Side-chain changes in an antibody Fv against Sphingobacterium RteC

This site on the RteC protein of Sphingobacterium posed a problem of mixed chemistry. Its helices set acidic side chains beside aromatic and small nonpolar ones, while an adjoining loop presented basic residues, leucines and exposed backbone. A binder had to cover the nonpolar surface without stranding the charges. All structures and binding outcomes described here were predicted by computer, and none was measured.

Target sequence: MNGILALQLSFDLMIYDVHKVDYDPIKEIEAFWNHYVLDTISAHILQLLSTYLNGGLGENRLLKDEEMQEFATALYRVLIAYCIANHRNIDLRKMQLSAQAEERIGKELELSRKVAEFFGRLSK

Starting Fv: VH: QVQLVQSGAEVKKPGASVKVSCKASGYDFRYNSLNWMRQAPGQGLEWMGKISPITLLPTYADKFQGRVTFTLDTSISTAYMELSRLRSDDTAVYYCARTRIIGYYFIIDYWGQGTLVTVSS VL: DVVMTQSPLSLPVTLGQPASISCRSSQSLVDVLGNSRLHWYLQKPGQSPQLLIYLASKRASGVPDRFSGSGSGTDFTLKISRVEAEDVGVYYCMQSLTNPDTFGQGTKLEIK

Structure prediction before any mutation:
């Protein structure tokens, strides 16, 4: 079975899941951020772009092929959840991430704040 | 608390099939891949493959390709491994184990209690 | 497939003494980020395996600091600074750089 055809089916079925009684966009968004780290998402997207631009697989890739398939699928799932949350006027402030996810996000935001302050100092 | 509870021991004849279940609790089943390993009596560990609850796609070790099927029922947080055309050298304890992401890395960090499958004529 | 070779296969140790287990891979386990994708598991008698060390040197949650891992590339070592009775079991190294994941043959640690 071609892996791309199997993923196509999975993506099609994923949209239909929004109609299930127990579908909860908040839980989908929580699961994504509890699982993926903000700074690794840029690395995964860059890996996809590098593979596309170079026309093939590089050695010593960060993600194995099935792990990249997982990331792409999870990314689509969370985009659907954000869309549904907005459509249904769901308050995302009710989201509760794991302690580890909260810590990781906080550290990334503090680093970015310091970088922004550094560049702001240079332009003044 | 993380738990992976497997189905009970099985005795099978050569040529039969066996289906082992693995019920997960205490974590978000939808984001952690489940691996299957086995251990023949007095022997080491052997990875059979894994299945992603995100994509529902299995990855099989070449040795088992064509004889093993991994499936999931996400509604009850349960994974299944079915091994067909059993031989006496398939006698082993079969384990499910979850993969968790730590930073950038997929780490097998928790194992079920194991299921003894005995294949005897 | 990556072949993982452990030594010794049997390791009798006196309580309170150090122990050292070697693991060698048939190819480098270093990834693009410079980490070695080598992990250590302990299978205590009658139990399923449990994670001790991941990425060659990082202790899993709840693992005592008497356990340490070192090495990079193809040669790795697990050390126990003072062996306790609860440390009895079979120790496995495992690589996760390439599919299939592969294990060493195991090292059985016993108290003399």
């Amino acid at each position: 079975m071609n892996g791309i055809l199997a993923l196509q089916l999975s993506f099609d079925l994923m949209i239909y899941d929004v109609h299930k009684v127990d579908y909860d966009p908040i839980k989908e968004i929580e699961a994504f951020w509890n699982h993926y780290v903000l700074d690794t998402i840029s690395a995964h997207i860059l890996q996809l772009l590098s593979t596309y631009l170079n026309g093939g697989l590089g050695e010593n890739r960060l993600l194995k092929d099935e792990e990249m398939q997982e990331f792409a699928t999870a990314l689509y799932r969370v985009l659907i959840a954000y869309c549904i949350a907005n459509h249904r006027n769901i308050d995302l402030r009710k989201m509760q991430l794991s302690a580890q996810a909260e810590e990781r996000i906080g550290k990334e935001l503090e680093l970015s704040r310091k970088v922004a302050e550094f560049f702001g100092r240079l332009s003044k | 608390q993380v738990q992976l509870v497997q189905s009970g021991a099985e005795v099978k004849k050569p040529g039969a099939s066996v289906k082992v279940s693995c019920k997960a609790s205490g974590y978000d089943f939808r984001y952690n891949s489940l691996n299957w390993m086995r251990q023949a009596p007095g022997q080491g560990l052997e990875w059979m493959g894994k299945i992603s609850p995100i994509t529902l796609l299995p990855t099989y070790a070449d040795k088992f390709q064509g004889r093993v099927t991994f499936t999931l029922d996400t509604s009850i947080s349960t994974a299944y491994m079915e091994l067909s055309r059993l031989r006496s050298d398939d006698t082993a304890v079969y384990y499910c184990a979850r993969t968790r992401i730590i930073g950038y890395y997929f780490i097998i960090d928790y194992w079920g209690q194991g299921t003894l499958v005995t294949v005897s004529s | 497939d990556v072949v993982m070779t452990q030594s010794p296969l049997s390791l009798p140790v006196t309580l309170g003494q150090p122990a050292s287990i070697s693991c060698r891979s048939s190819q480098s386990l270093v990834d693009v980020l410079g980490n070695s994708r080598l992990h250590w598991y302990l299978q205590k008698p009658g139990q399923s395996p449990q994670l001790l060390i991941y990425l060659a040197s990082k202790r899993a949650s709840g693992v005592p600091d008497r356990f340490s891992g070192s090495g990079s590339g193809t040669d790795f070592t697990l050390k126990i600074s003072r062996v306790e009775a609860e440390d009895v079991g079979v120790y496995y190294c495992m690589q996760s750089l390439t599919n299939p994941d592969t294990f060493g043959q195991g090292t059985k640690l016993e108290i003399k």

Numbering is sequential along each chain and follows no antibody scheme. Binder residues are marked VH or VL, and unmarked residues belong to the target. The baseline means the best design at the time.

1. VH Arg30Val replaced a CDR-H1 arginine that formed a salt bridge with Glu28, and VL Leu33Gln replaced a CDR-L1 leucine resting against Leu62. Following these changes, the target was predicted to be bound better than by the starting design, and both were kept. VH Val30 only grazed Arg77, as VL Gln33 did Leu62. Nearby, VH Tyr31 and VH Ile54 gained packing against Arg77, while hydrogen bonds to Glu70 and Arg77 were lost. Removing a positive charge near Arg77 may have helped, but neither change was tested alone.

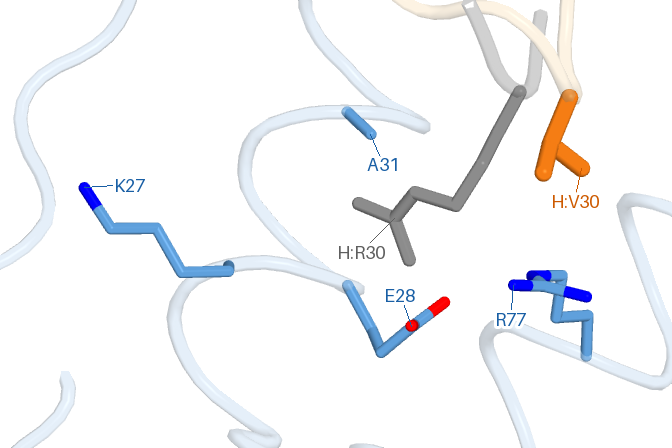
VH Arg30Val near Glu28, Ala31 and Arg77, with the old side chain gray, the new one orange and target residues blue. Each close-up shows one of several predicted models, with close polar atoms joined by dashes; the text follows the consensus of the predictions, so the two can differ.

2. VH Lys50Trp replaced a CDR-H2 lysine that made salt bridges with Glu66 and Glu67, despite lying near the like-charged Lys64. Owing to this change, the modelled complex weakened greatly, and the baseline stood. The variant could not be placed reliably on the target. Tryptophan probably left the glutamates without their countercharge while crowding a polar site.

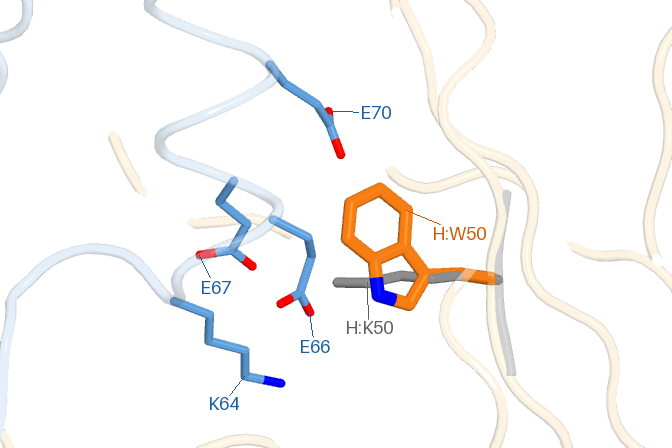
VH Lys50Trp overlaid on the baseline pose, beside Lys64, Glu66, Glu67 and Glu70.

3. VH Thr59Pro altered a CDR-H2 residue at the edge of Glu66, and VH Ile101Val shortened a CDR-H3 residue lying against Tyr36. In this variant, the predicted interaction was weakened, and neither change was kept. VH Pro59 met Glu66, and VH Val101 touched His35 instead of Tyr36. Reduced nonpolar reach or a backbone constrained by proline could have been responsible.

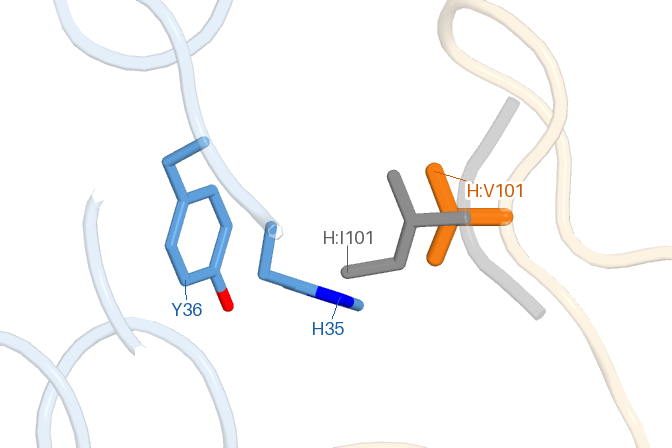
VH Ile101Val beside His35 and Tyr36.

4. VH Leu57Ile moved the branch point of a CDR-H2 side chain touching Ala6 and Leu7. With this variant, binding was expected to stay about level with the baseline, which was retained. Isoleucine covered the same residues, suggesting that this nonpolar patch accepted either shape.

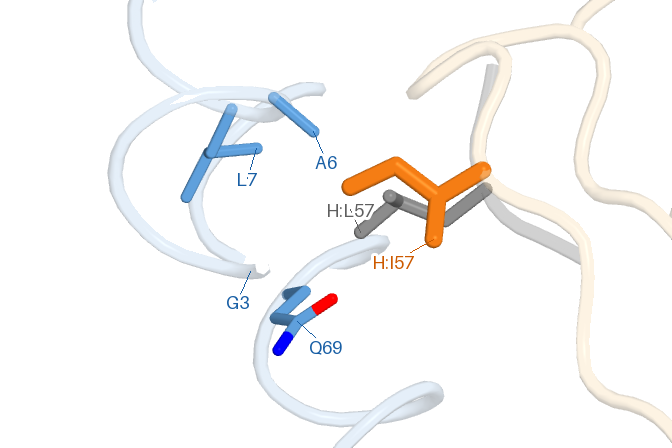
VH Leu57Ile beside Ala6, Leu7 and Gln69.

5. VH Thr55Ser removed a methyl group from a CDR-H2 residue contacting Leu7, Gln69 and Glu70. VL Val32Ile enlarged a CDR-L1 residue lying along Asn60, Arg61 and Leu62. Following these changes, the target was predicted to be bound worse than by the baseline, and both were dropped. No dependable binding geometry emerged, so contacts could not show which change mattered.

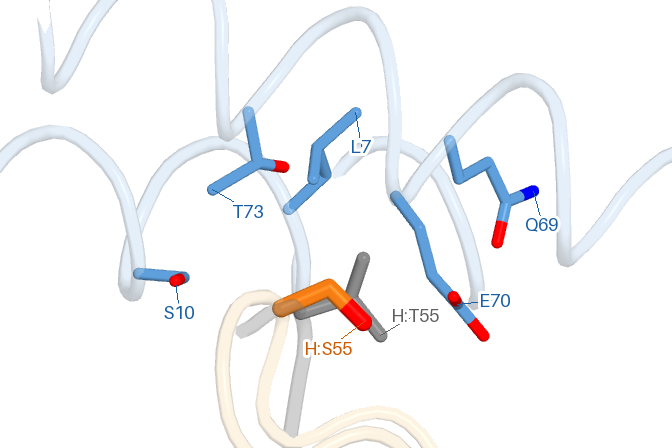
VH Thr55Ser among Leu7, Ser10, Gln69, Glu70 and Thr73.

6. VL Arg37Lys exchanged a CDR-L1 arginine that hydrogen-bonded to the backbone of Leu62. Owing to this change, the computed complex strengthened, and the variant became the baseline. Lysine bonded to the backbone of both Arg61 and Leu62. In CDR-H3, VH Gly103 and VH Tyr104 gained backbone hydrogen bonds to Thr40 and His44, respectively. Since the charge was conserved, the compact amine probably fitted the loop's carbonyls better than the broad guanidinium group had.

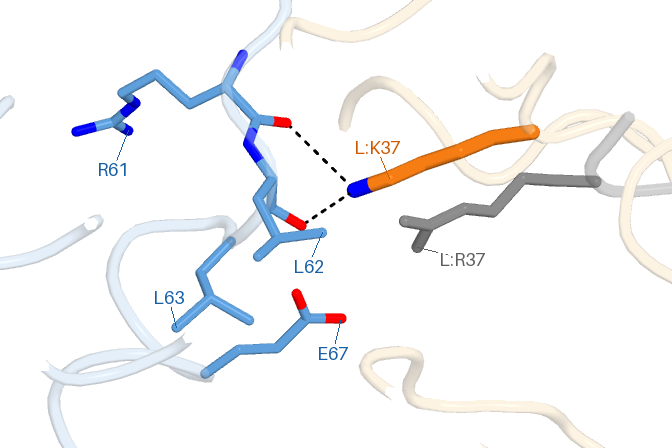
VL Arg37Lys beside Arg61, Leu62, Leu63 and Glu67.

7. VH Tyr31Ser and VH Ser33Tyr both fell in CDR-H1, where the tyrosine had nestled among Ala31, Phe32, His35 and Tyr36 and the serine had hydrogen-bonded to Glu70. In this variant, the predicted interaction was greatly weakened, and the baseline stood. The complex had no trustworthy arrangement. The pair may have emptied an aromatic patch, overfilled the space beside Glu70, or both.

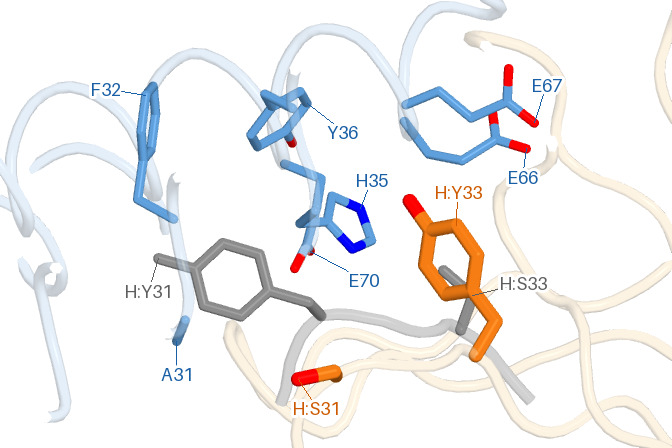
VH Tyr31Ser and VH Ser33Tyr with Ala31, Phe32, His35, Tyr36 and Glu70.

8. VH Tyr31Ile put an aliphatic side chain at that same aromatic patch, while VL Val30His replaced a CDR-L1 valine whose backbone bonded to Asn60. With this variant, binding was expected to fall far below the baseline, so it was set aside. Its position on the target was uncertain. Both replacements of VH Tyr31 were consistent with a need for the ring, although each came with another change.

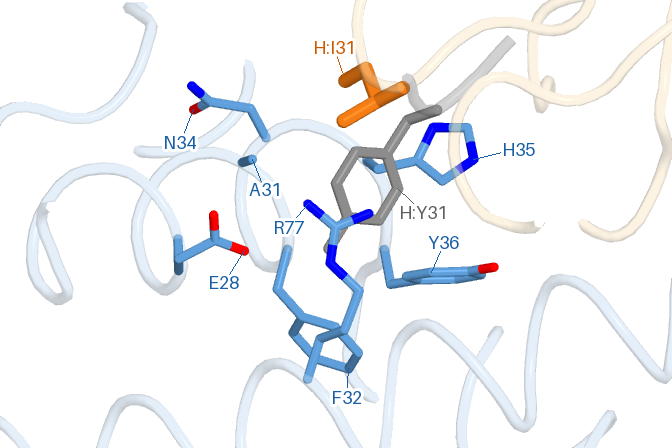
VH Tyr31Ile among Ala31, Phe32, His35 and Tyr36.

9. VH Asp28Glu lengthened a CDR-H1 acid touching His35, and VH Ile101Leu reshaped the side chain against Tyr36. Following these changes, the target was predicted to be bound better than by the baseline, and both were carried forward. VH Glu28 lay against Ala31, while VH Leu101 spanned His35, Tyr36 and Thr40. Leucine branches farther from the backbone than isoleucine or valine and plausibly filled this surface better, though its contribution was not isolated.

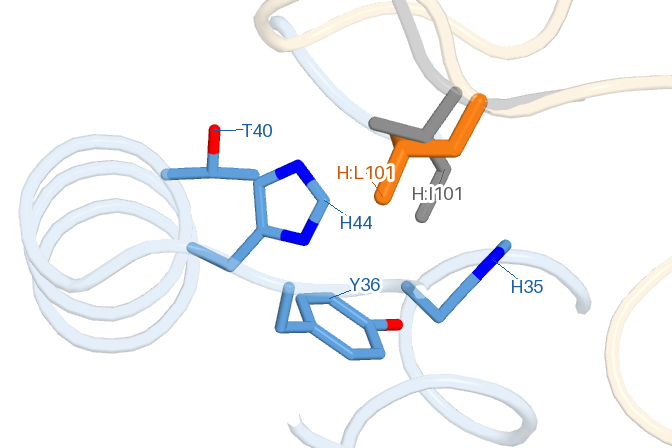
VH Ile101Leu beside His35, Tyr36, Thr40 and His44.

10. VL Val30Asp added a charge where the backbone bonded to Asn60, and VL Thr98Val altered a CDR-L3 residue that only brushed Lys64. With these changes, the modelled complex held about as well as before, and the baseline was retained. Both contacts persisted, although VH Lys50 lost its salt bridge to Glu67. A backbone bond and a glancing contact probably depended little on the side chains.

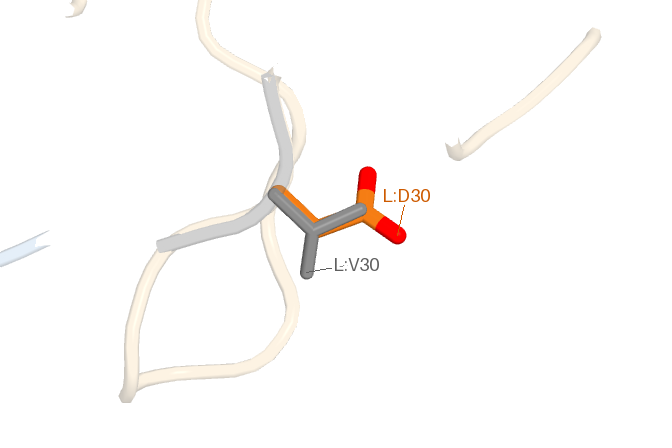
VL Val30Asp, with no target residue near enough to be drawn.

11. VH Lys50Trp removed the partner of Glu66 and Glu67, and VH Tyr104Pro replaced a CDR-H3 tyrosine. That tyrosine had covered Asp39, Thr40, Ala43 and Leu62, hydrogen-bonding to Asp39 and, through its backbone, to His44. In this variant, the predicted interaction was severely weakened, and neither change was kept. No reliable structure resulted. Because the tryptophan had been damaging alone, the proline's cost remained unknown.

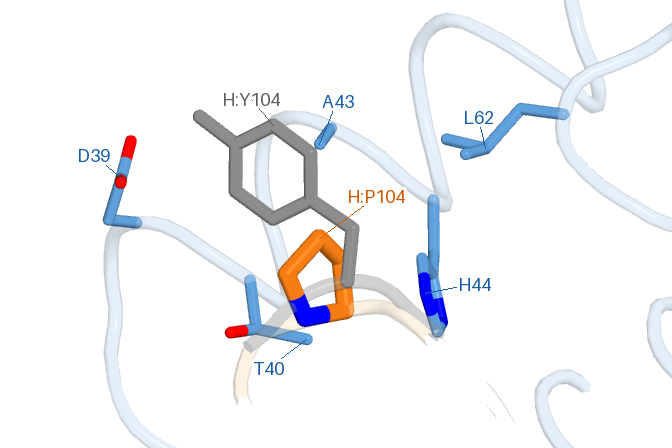
VH Tyr104Pro overlaid on the baseline pose, with Asp39, Thr40, Ala43, His44 and Leu62.

12. VH Ile54Arg replaced a CDR-H2 isoleucine seated against Glu70, Thr73, Ala74 and Arg77, and VL Leu97Trp enlarged a CDR-L3 leucine touching Asn60. With this variant, binding was expected to decrease sharply, and the baseline stood. The new contacts could not be assigned. Repulsion from Arg77 and crowding at Asn60 were both possible causes.

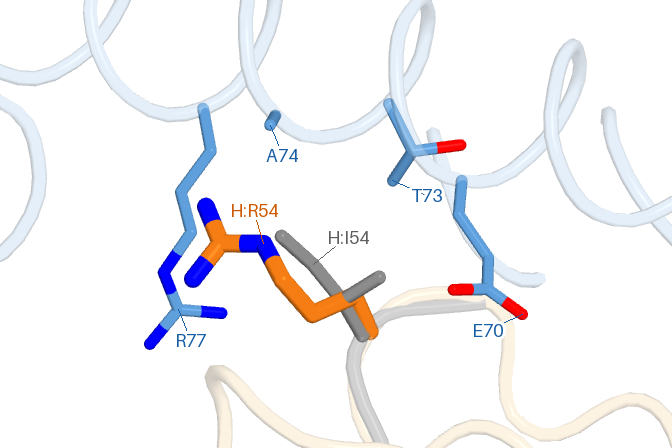
VH Ile54Arg overlaid on the baseline pose, with Glu70, Thr73, Ala74 and Arg77.

13. VH Lys50Trp, at the salt bridges to Glu66 and Glu67, was paired with VL Leu97Tyr, at the contact with Asn60. Following these changes, the target was predicted to be bound far worse than by the baseline, and both were dropped. The binding geometry was unresolved. Replacing the lysine was probably sufficient, so little could be inferred about the tyrosine.

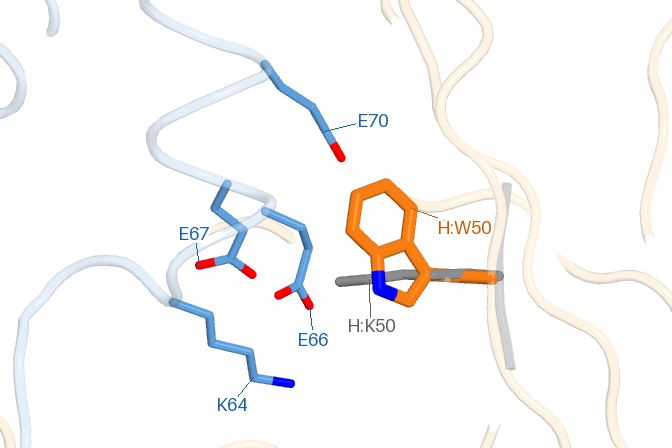
VH Lys50Trp superimposed on the baseline pose, near Lys64, Glu66 and Glu67.

14. VH Lys50Trp was tried alone on the current baseline, where the lysine still bridged Glu66 and Glu67. Owing to this change, the computed complex again weakened greatly, and it was not adopted. No credible placement emerged, suggesting that the changes accepted since variant 2 could not make up for the substitution.

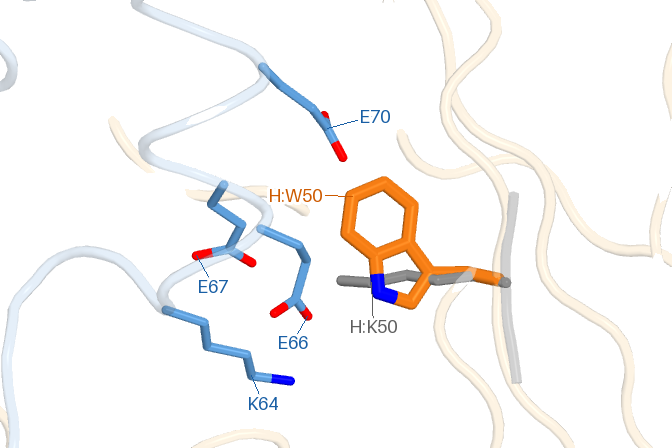
VH Lys50Trp laid over the baseline pose, with Lys64, Glu66, Glu67 and Glu70.

15. VH Phe106Thr removed a CDR-H3 ring lying against His44, Leu63 and Glu67, and VL Lys37Val removed the amine bonded to the Arg61 and Leu62 backbone. In this variant, the predicted interaction was greatly weakened, and the baseline stood. VH Thr106 hydrogen-bonded to Glu67, but VL Val37 made no consistent contact, and the CDR-H3 backbone bonds to Thr40 and His44 disappeared. The new polar contact apparently could not offset the combined loss of packing and loop anchoring.

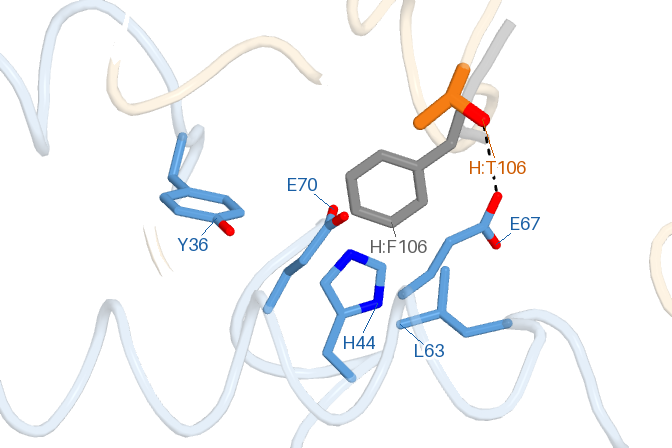
VH Phe106Thr among Tyr36, His44, Leu63, Glu67 and Glu70.

The best design overall was variant 9, carrying VH Asp28Glu, VH Arg30Val, VH Ile101Leu, VL Leu33Gln and VL Arg37Lys. It was predicted to bind far better than the starting Fv, with a confidently modelled interface.

Final Fv: VH: QVQLVQSGAEVKKPGASVKVSCKASGYEFVYNSLNWMRQAPGQGLEWMGKISPITLLPTYADKFQGRVTFTLDTSISTAYMELSRLRSDDTAVYYCARTRLIGYYFIIDYWGQGTLVTVSS VL: DVVMTQSPLSLPVTLGQPASISCRSSQSLVDVQGNSKLHWYLQKPGQSPQLLIYLASKRASGVPDRFSGSGSGTDFTLKISRVEAEDVGVYYCMQSLTNPDTFGQGTKLEIK

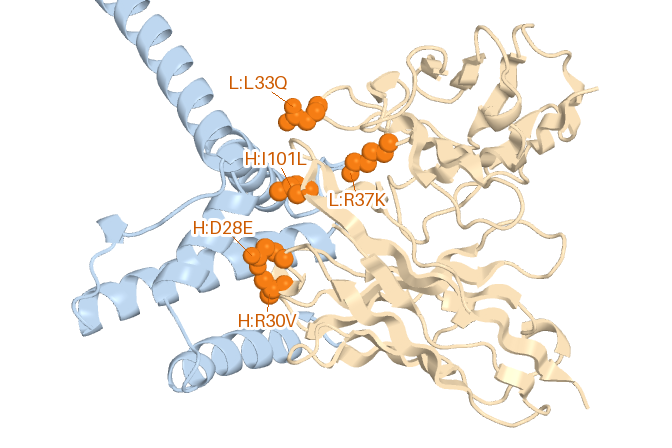
The whole final complex, with the target pale blue, the binder pale orange and side chains differing from the start as orange spheres.

Against the target's helices, the predictions favored aromatic rings at VH 31, VH 104 and VH 106, leucine at VH 101, isoleucine at VH 54 and threonine at VH 55. These preferences rested on contacts and paired changes. Single changes gave firmer support to lysine at VH 50, facing Glu66 and Glu67, and at VL 37, facing the loop backbone at Arg61 and Leu62. VL Asn99 and VL Asp101 supplied polar partners for Lys64 but were never varied, while VH 57, VL 30 and VL 98 showed room for substitution. The predictions argued most clearly against tryptophan at VH 50 and, more tentatively, against shrinking the interface rings, adding bulk at VH 33, placing a positive charge beside Arg77 or removing the hydrogen-bond donor at VL 37.